Reading the substitutions in a nanobody against a Mycoplasma protein

The target is an integrase SAM-like N-terminal domain-containing protein from an unclassified Mycoplasma.

Target sequence: MLYSKYLDYWMREYFEINYKYSTAKRYKESFGNIKRELGNYKLSAITSFCLNQALLRLYQTSTTKEALRNYQKVIKSSLRDATYYFGFIKYNPAADLQIPRALLFELKKTM

Starting nanobody, numbered sequentially along the chain: QVQLQESGGGLVQAGGSLRLSCAASGTTLSNYMSGWYRQAPGKERELVASISIRGYTYYADSVKGRFTISRDNAKNTVYLQMNSLKPEDTAVYYCAVTSRPGGPIVEYKRYWGQGTQVTVSS

All structures and outcomes here come from computation, and none was measured by experiment.

Problem 1. The binder's Arg100, in the CDR3 loop, forms a salt bridge with target Asp81, rests against target Tyr14 and Tyr85, and lies near the like-charged target Arg80. Does the Arg100Lys variant hold on more tightly than the starting design?

Solution. Seemingly not; its predicted grip stays similar, so the starting design remains the running best. Lysine keeps the salt bridge and the Tyr85 contact, which probably makes it an adequate stand-in.

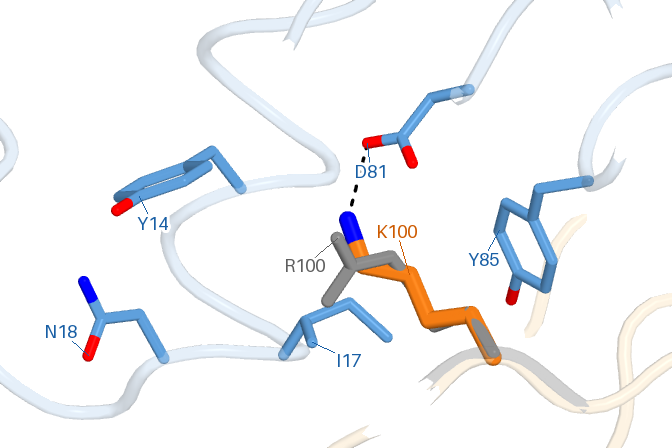
Arg100Lys, with the old side chain in gray, the new in orange, and target residues including Tyr14, Asp81 and Tyr85 in blue. These views use one predicted model apiece and draw its polar contacts as dashes; the discussion ignores those that don't recur across predictions.

Problem 2. The binder's Tyr58, in CDR2, lies against target Met1 and Phe88. Does Tyr58Glu make this a better binder?

Solution. No, it is predicted to be about the same, and tyrosine stays. Glutamate reaches both partners, suggesting that an aromatic ring is dispensable here.

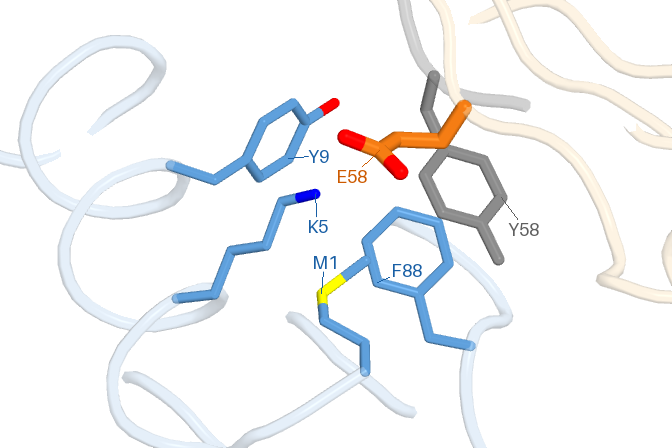
Tyr58Glu with target Met1, Lys5, Tyr9 and Phe88.

Problem 3. The binder's Tyr108, in CDR3, hydrogen-bonds to target Arg80 and Asp81 and nestles against target Arg80, Tyr84 and Tyr85. Would Tyr108Asp give a stronger or weaker binder?

Solution. Much weaker, by prediction, and it is dropped. The variant cannot be placed reliably on the target, so its contacts are unknown. Aspartate plausibly gives up the ring's packing while bringing negative charge near Asp81.

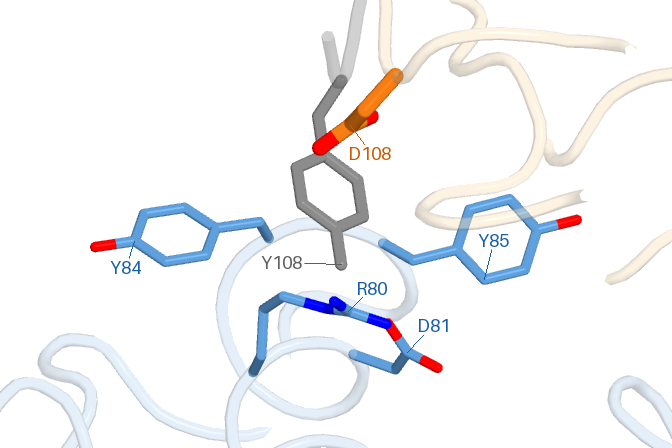
Tyr108Asp with target Arg80, Asp81, Tyr84 and Tyr85.

Problem 4. Arg100Glu reverses the charge of the binder residue paired with target Asp81. Is this variant going to bind worse?

Solution. Yes, it is expected to bind far worse, and arginine stays. No dependable structure of the complex emerges. Since lysine is tolerated, repulsion between glutamate and Asp81 is a reasonable inference.

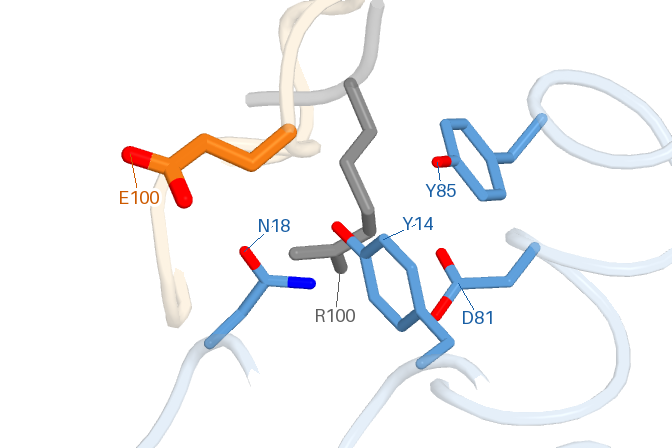
Arg100Glu with target Tyr14, Asn18, Asp81 and Tyr85.

Problem 5. The binder's Tyr56, in CDR2, leans on target Arg12 and Glu13. True or false: with Tyr56Ser, the binder no longer binds as well as the running best.

Solution. False; it is predicted to bind better, and Tyr56Ser is carried forward. Serine hydrogen-bonds to Glu13. A small polar group probably suits this charged stretch of helix better than a bulky ring.

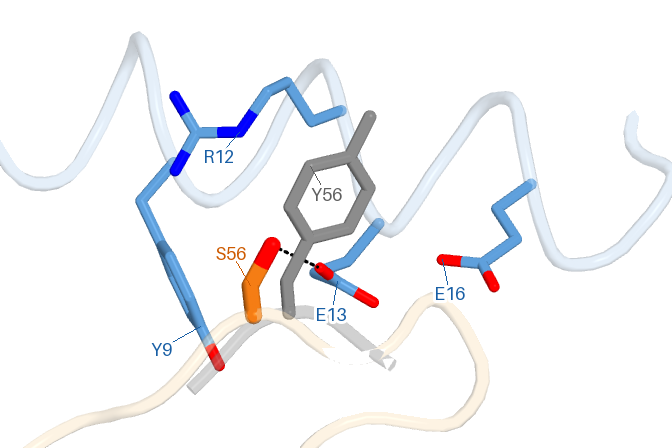
Tyr56Ser with target Tyr9, Arg12, Glu13 and Glu16.

Problem 6. Tyr58Ser shortens the binder side chain that spans target Met1 and Phe88. What is the likely effect?

Solution. A loss in predicted binding, so tyrosine stays. Serine still meets Phe88 but loses Met1, and the binder's Arg54 shifts from target Glu16 to Ile17. Glutamate at position 58 keeps both partners and is tolerated, so reach seems to matter.

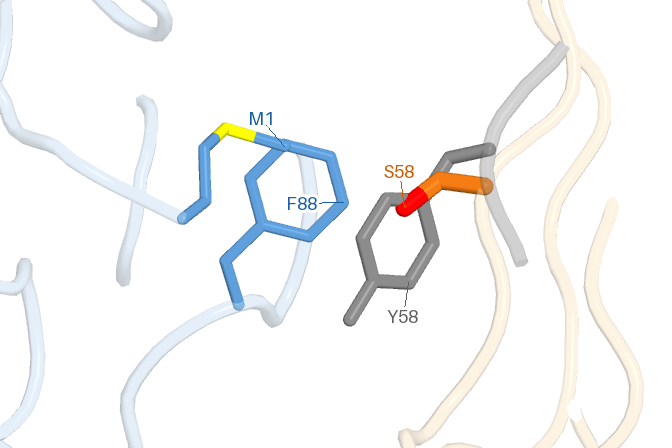
Tyr58Ser with target Met1 and Phe88.

Problem 7. Tyr108Leu replaces the binder's ring against target Arg80, Tyr84 and Tyr85, which also bonds to target Arg80 and Asp81, with a nonpolar branch. Does this variant hold on more tightly?

Solution. Seemingly not; its modelled grip loosens, and it is set aside. Leucine keeps only the Tyr85 contact. Elsewhere, the binder's Arg100 bonds to target Tyr14 but nears Arg80, and its Arg54 trades target Glu16 for Ile17. Hydrophobicity alone apparently cannot replace tyrosine's broad ring and hydroxyl.

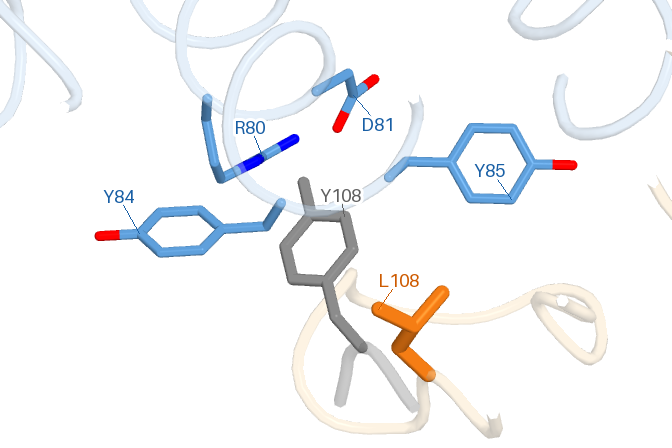
Tyr108Leu with target Arg80, Asp81, Tyr84 and Tyr85.

Problem 8. In the running best, CDR2 Arg54 rests on target Glu16, and CDR3 Ser99 grazes target Tyr85. Its Arg100 bonds to target Tyr19, touches Tyr85 and pairs with target Asp81. Do Arg54Gly, Ser99Ala and Arg100Ser together make a better binder?

Solution. No, a far worse one by prediction, and none is kept. Gly54 and Ala99 only brush the target. Ser100 touches target Tyr14 and Tyr85 and bonds to target Asn18, but the salt bridge is gone. The binder's Gly103 gains a backbone bond to Tyr19, while its Tyr108 lets go of target Arg80. Losing two long side chains may be the cost, though no single substitution can be blamed.

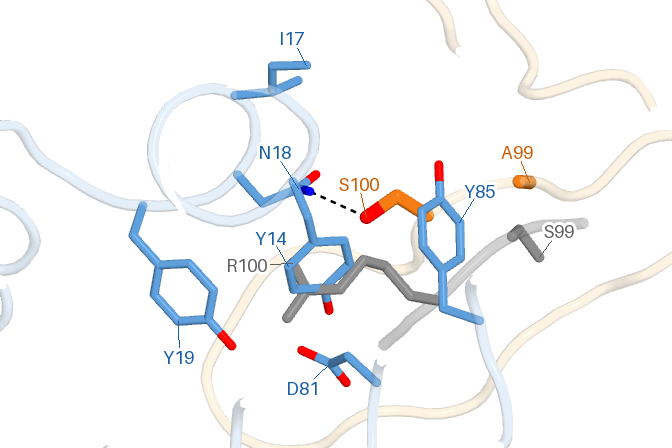
Arg100Ser and Ser99Ala with target Tyr14, Asn18, Tyr19, Asp81 and Tyr85.

Problem 9. In the binder's CDR2, Ser52 and Ser56 both hydrogen-bond to target Glu13, while Ile53 skims target Glu13, Ile17 and Tyr85. If Ser52Lys, Ile53Val and Ser56Gly were made, would you call the result stronger or weaker?

Solution. Much weaker, as computed, and all three are discarded. The modelled complex is too uncertain to read. Lysine may crowd the helix, and glycine has no hydroxyl to offer Glu13, but these effects cannot be separated.

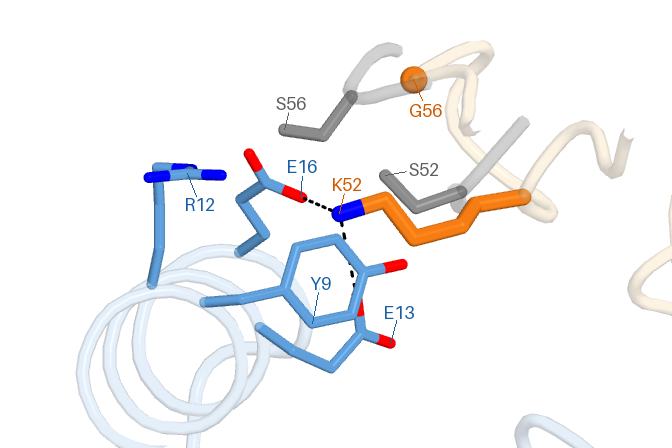
Ser52Lys and Ser56Gly with target Tyr9, Arg12, Glu13 and Glu16.

Problem 10. Arg100Tyr puts a neutral ring where the binder meets target Tyr19, Asp81 and Tyr85. Is this variant going to bind worse?

Solution. No, about equally in the prediction, and the running best stands. Tyrosine hydrogen-bonds to Asp81 and lies against it and Tyr85, while the binder's Arg54 gains a salt bridge with target Glu13. Positive charge thus appears optional at position 100.

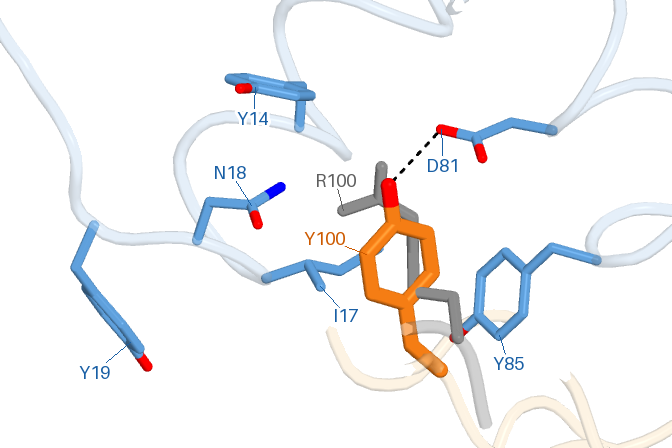
Arg100Tyr with target Tyr14, Tyr19, Asp81 and Tyr85.

Problem 11. The binder's Arg54 lies against target Glu16. True or false: with Arg54His, the binder no longer binds as well as the running best.

Solution. False; it is predicted to bind about as well, and arginine is retained. Histidine makes only glancing contact with target Ile17, so the Glu16 contact probably contributes little.

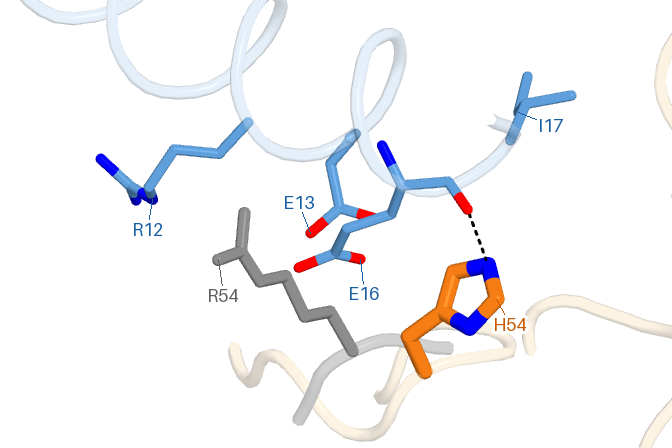
Arg54His with target Arg12, Glu13, Glu16 and Ile17.

Problem 12. The binder's Ser52 touches target Glu13 and hydrogen-bonds to it. What is the likely effect of Ser52Ala, which removes the hydroxyl?

Solution. A gain in predicted binding, and Ser52Ala joins Tyr56Ser in the running best. Alanine still touches Glu13. The binder's Ile53 now meets target Ile17, and the backbones of its Ile53 and Arg54 bond to target Glu13 and Arg12, respectively. In exchange, Arg54 leaves target Glu16, and the binder's Arg100 leaves target Asp81 and Tyr85. The methyl group may let CDR2 settle against the helix and bond through its main chain.

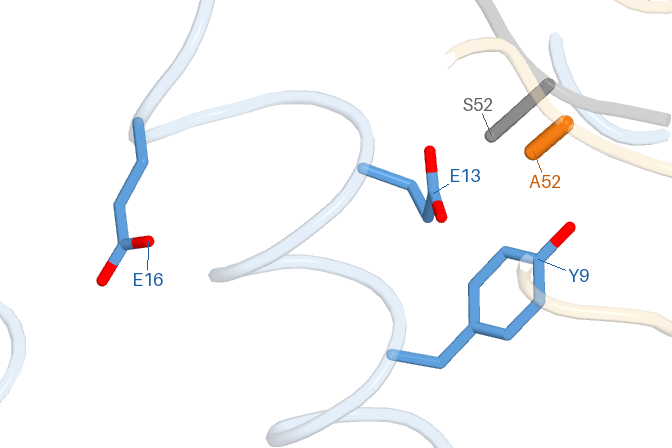
Ser52Ala with target Tyr9, Glu13 and Glu16.

Problem 13. The binder's Val106, in CDR3, has no lasting contact with the target. Does the Val106Pro variant hold on more tightly?

Solution. Seemingly not; its computed grip stays similar, and the running best is unchanged. Proline reaches target Arg80, but that added contact appears to be worth little in itself.

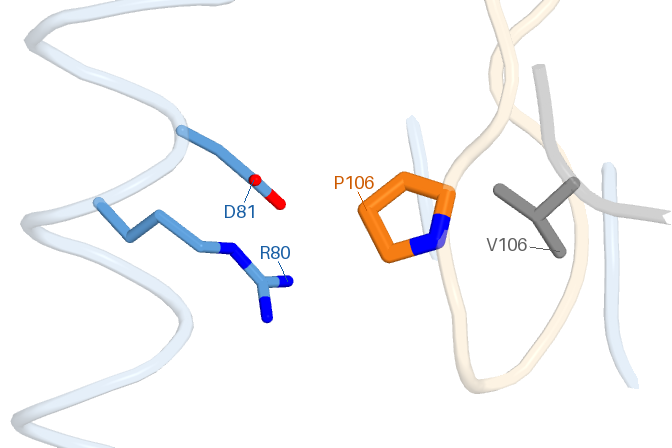
Val106Pro with target Arg80 and Asp81.

Problem 14. The binder's Gly102, also in CDR3, just brushes target Asn18. Does Gly102Leu make this a better binder?

Solution. No, the prediction is much the same, and glycine stays. Leucine finds no consistent partner, so its extra nonpolar surface presumably goes unused.

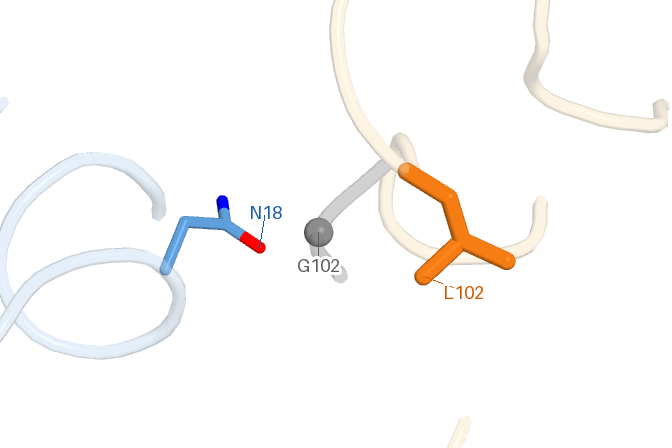
Gly102Leu with target Asn18.

Problem 15. In the binder's CDR3, Pro101 sits against target Tyr14 and Tyr85, while Ile105 and Val106 have no regular target partners. Would Pro101Asn, Ile105Pro and Val106Pro together give a stronger or weaker binder?

Solution. Stronger, by prediction, and all three are carried forward. Of the new residues, only Pro106 keeps in touch with the target, at Arg80. The binder's Arg100 leaves target Ile17 to lie against and bond to Tyr14, and its Ser56 backbone bonds to target Tyr9. Proline restricts the backbone, so moving prolines may reshape the loop favorably. Val106Pro alone makes no real difference, and the credit belongs to the set.

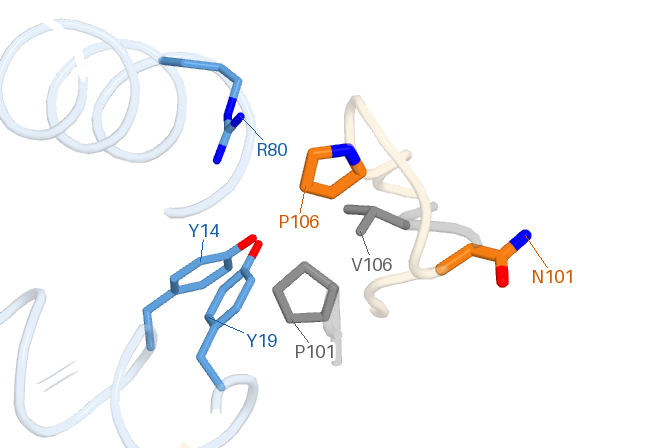
Pro101Asn and Val106Pro with target Tyr14, Tyr19 and Arg80, the old binder laid onto the new pose.

Problem 16. The binder's Ile53 touches target Ile17 and bonds through its backbone to target Glu13. Is the Ile53Arg variant going to bind worse?

Solution. Yes, it is expected to bind worse, and isoleucine stays. Arginine keeps both contacts, but the binder's Ser56 loses its backbone bond to target Tyr9. A long, charged side chain may suit the nonpolar Ile17 poorly and unsettle the loop.

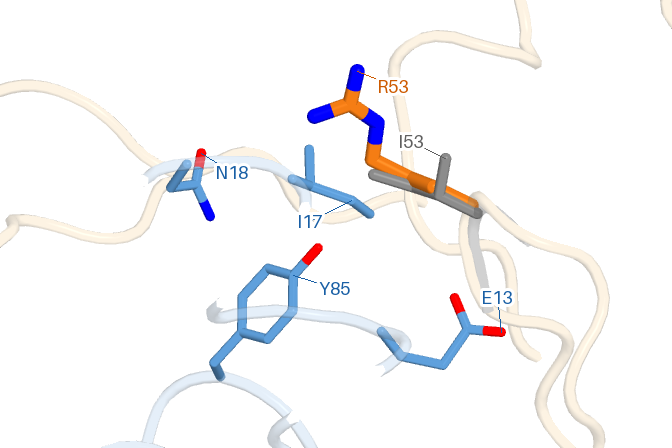
Ile53Arg with target Glu13, Ile17, Asn18 and Tyr85.

Problem 17. The binder's Ala52 is tucked against target Glu13. True or false: with Ala52Phe, the binder no longer binds as well as the running best.

Solution. True, it is predicted to bind less well, and alanine stays. The ring touches target Tyr9, Glu13 and Phe86, the binder's Thr57 backbone bonds to Tyr9, and its Tyr108 presses on target Asp81. However, the backbone bonds from binder Ile53 and Arg54 to target Glu13 and Arg12 disappear. Bulk probably props the loop away from the helix, outweighing both the new contacts and the separation of Arg54 from the like-charged Arg12.

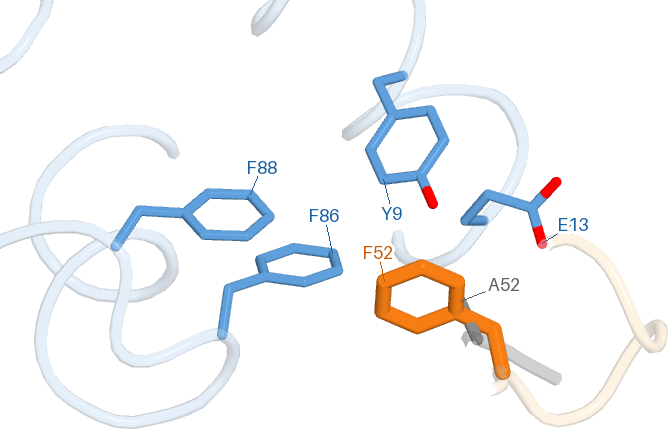
Ala52Phe with target Tyr9, Glu13, Phe86 and Phe88.

Problem 18. In the binder's CDR3, Thr98 rests on target Tyr85, Arg100 bonds to target Tyr14 and Tyr19 and touches target Asn18, and Arg110 bonds to the backbone of target Tyr84 and Tyr85. What is the likely effect of combining Thr98Tyr, Arg100Glu and Arg110Tyr?

Solution. A large loss in predicted binding, and none is kept. There is no trustworthy arrangement from which to read contacts. Arg100Glu alone is very damaging in the starting design and may suffice here, leaving the other two substitutions unresolved.

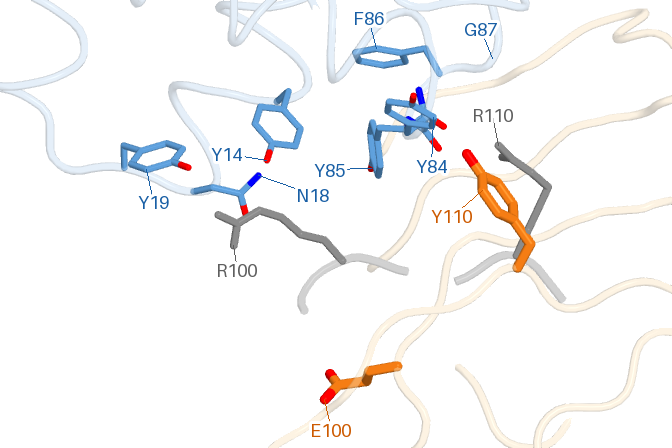
Arg110Tyr and Arg100Glu with target Tyr14, Tyr19, Tyr84 and Tyr85, the variant laid onto the earlier design's pose.

The best design overall carries Ser52Ala, Tyr56Ser, Pro101Asn, Ile105Pro and Val106Pro. It is predicted to bind far better than the starting nanobody, and its interface is modelled with confidence.

Final sequence: QVQLQESGGGLVQAGGSLRLSCAASGTTLSNYMSGWYRQAPGKERELVASIAIRGSTYYADSVKGRFTISRDNAKNTVYLQMNSLKPEDTAVYYCAVTSRNGGPPPEYKRYWGQGTQVTVSS

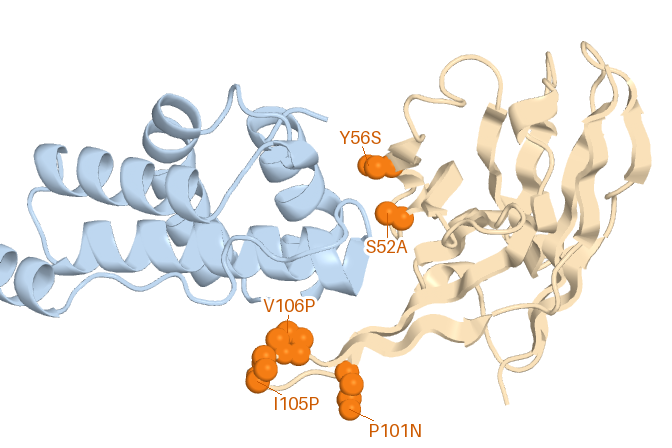
The whole final complex, with the target in pale blue, the binder in pale orange, and side chains that differ from the start as orange spheres.

Against the target helix bearing Tyr9, Arg12, Glu13 and Ile17, the predictions favor a close-fitting CDR2 that can bond through its backbone. That means a small alanine at binder position 52, a nonpolar isoleucine at 53 and a small, hydrogen-bonding serine at 56. Position 54 accepts histidine as well as arginine, while 58 seems to need enough length to reach target Met1 and Phe88.

In CDR3, they favor tyrosine at 108, whose ring covers target Tyr84 and Tyr85 while it bonds to target Asp81. Position 100 suits a large hydrogen-bond donor such as arginine, lysine or tyrosine, and Asn101, Pro105 and Pro106 are favored as a group. The binder's Met33, Thr98 and Arg110 also gather around target Tyr85, and its framework Leu47 and Glu44 meet target Phe88 and Lys90, though none of these is tested alone.

The predictions argue against negative charge at binder positions 100 and 108, leucine at 108, bulk at 52, arginine at 53, and a side chain as short as serine at 58.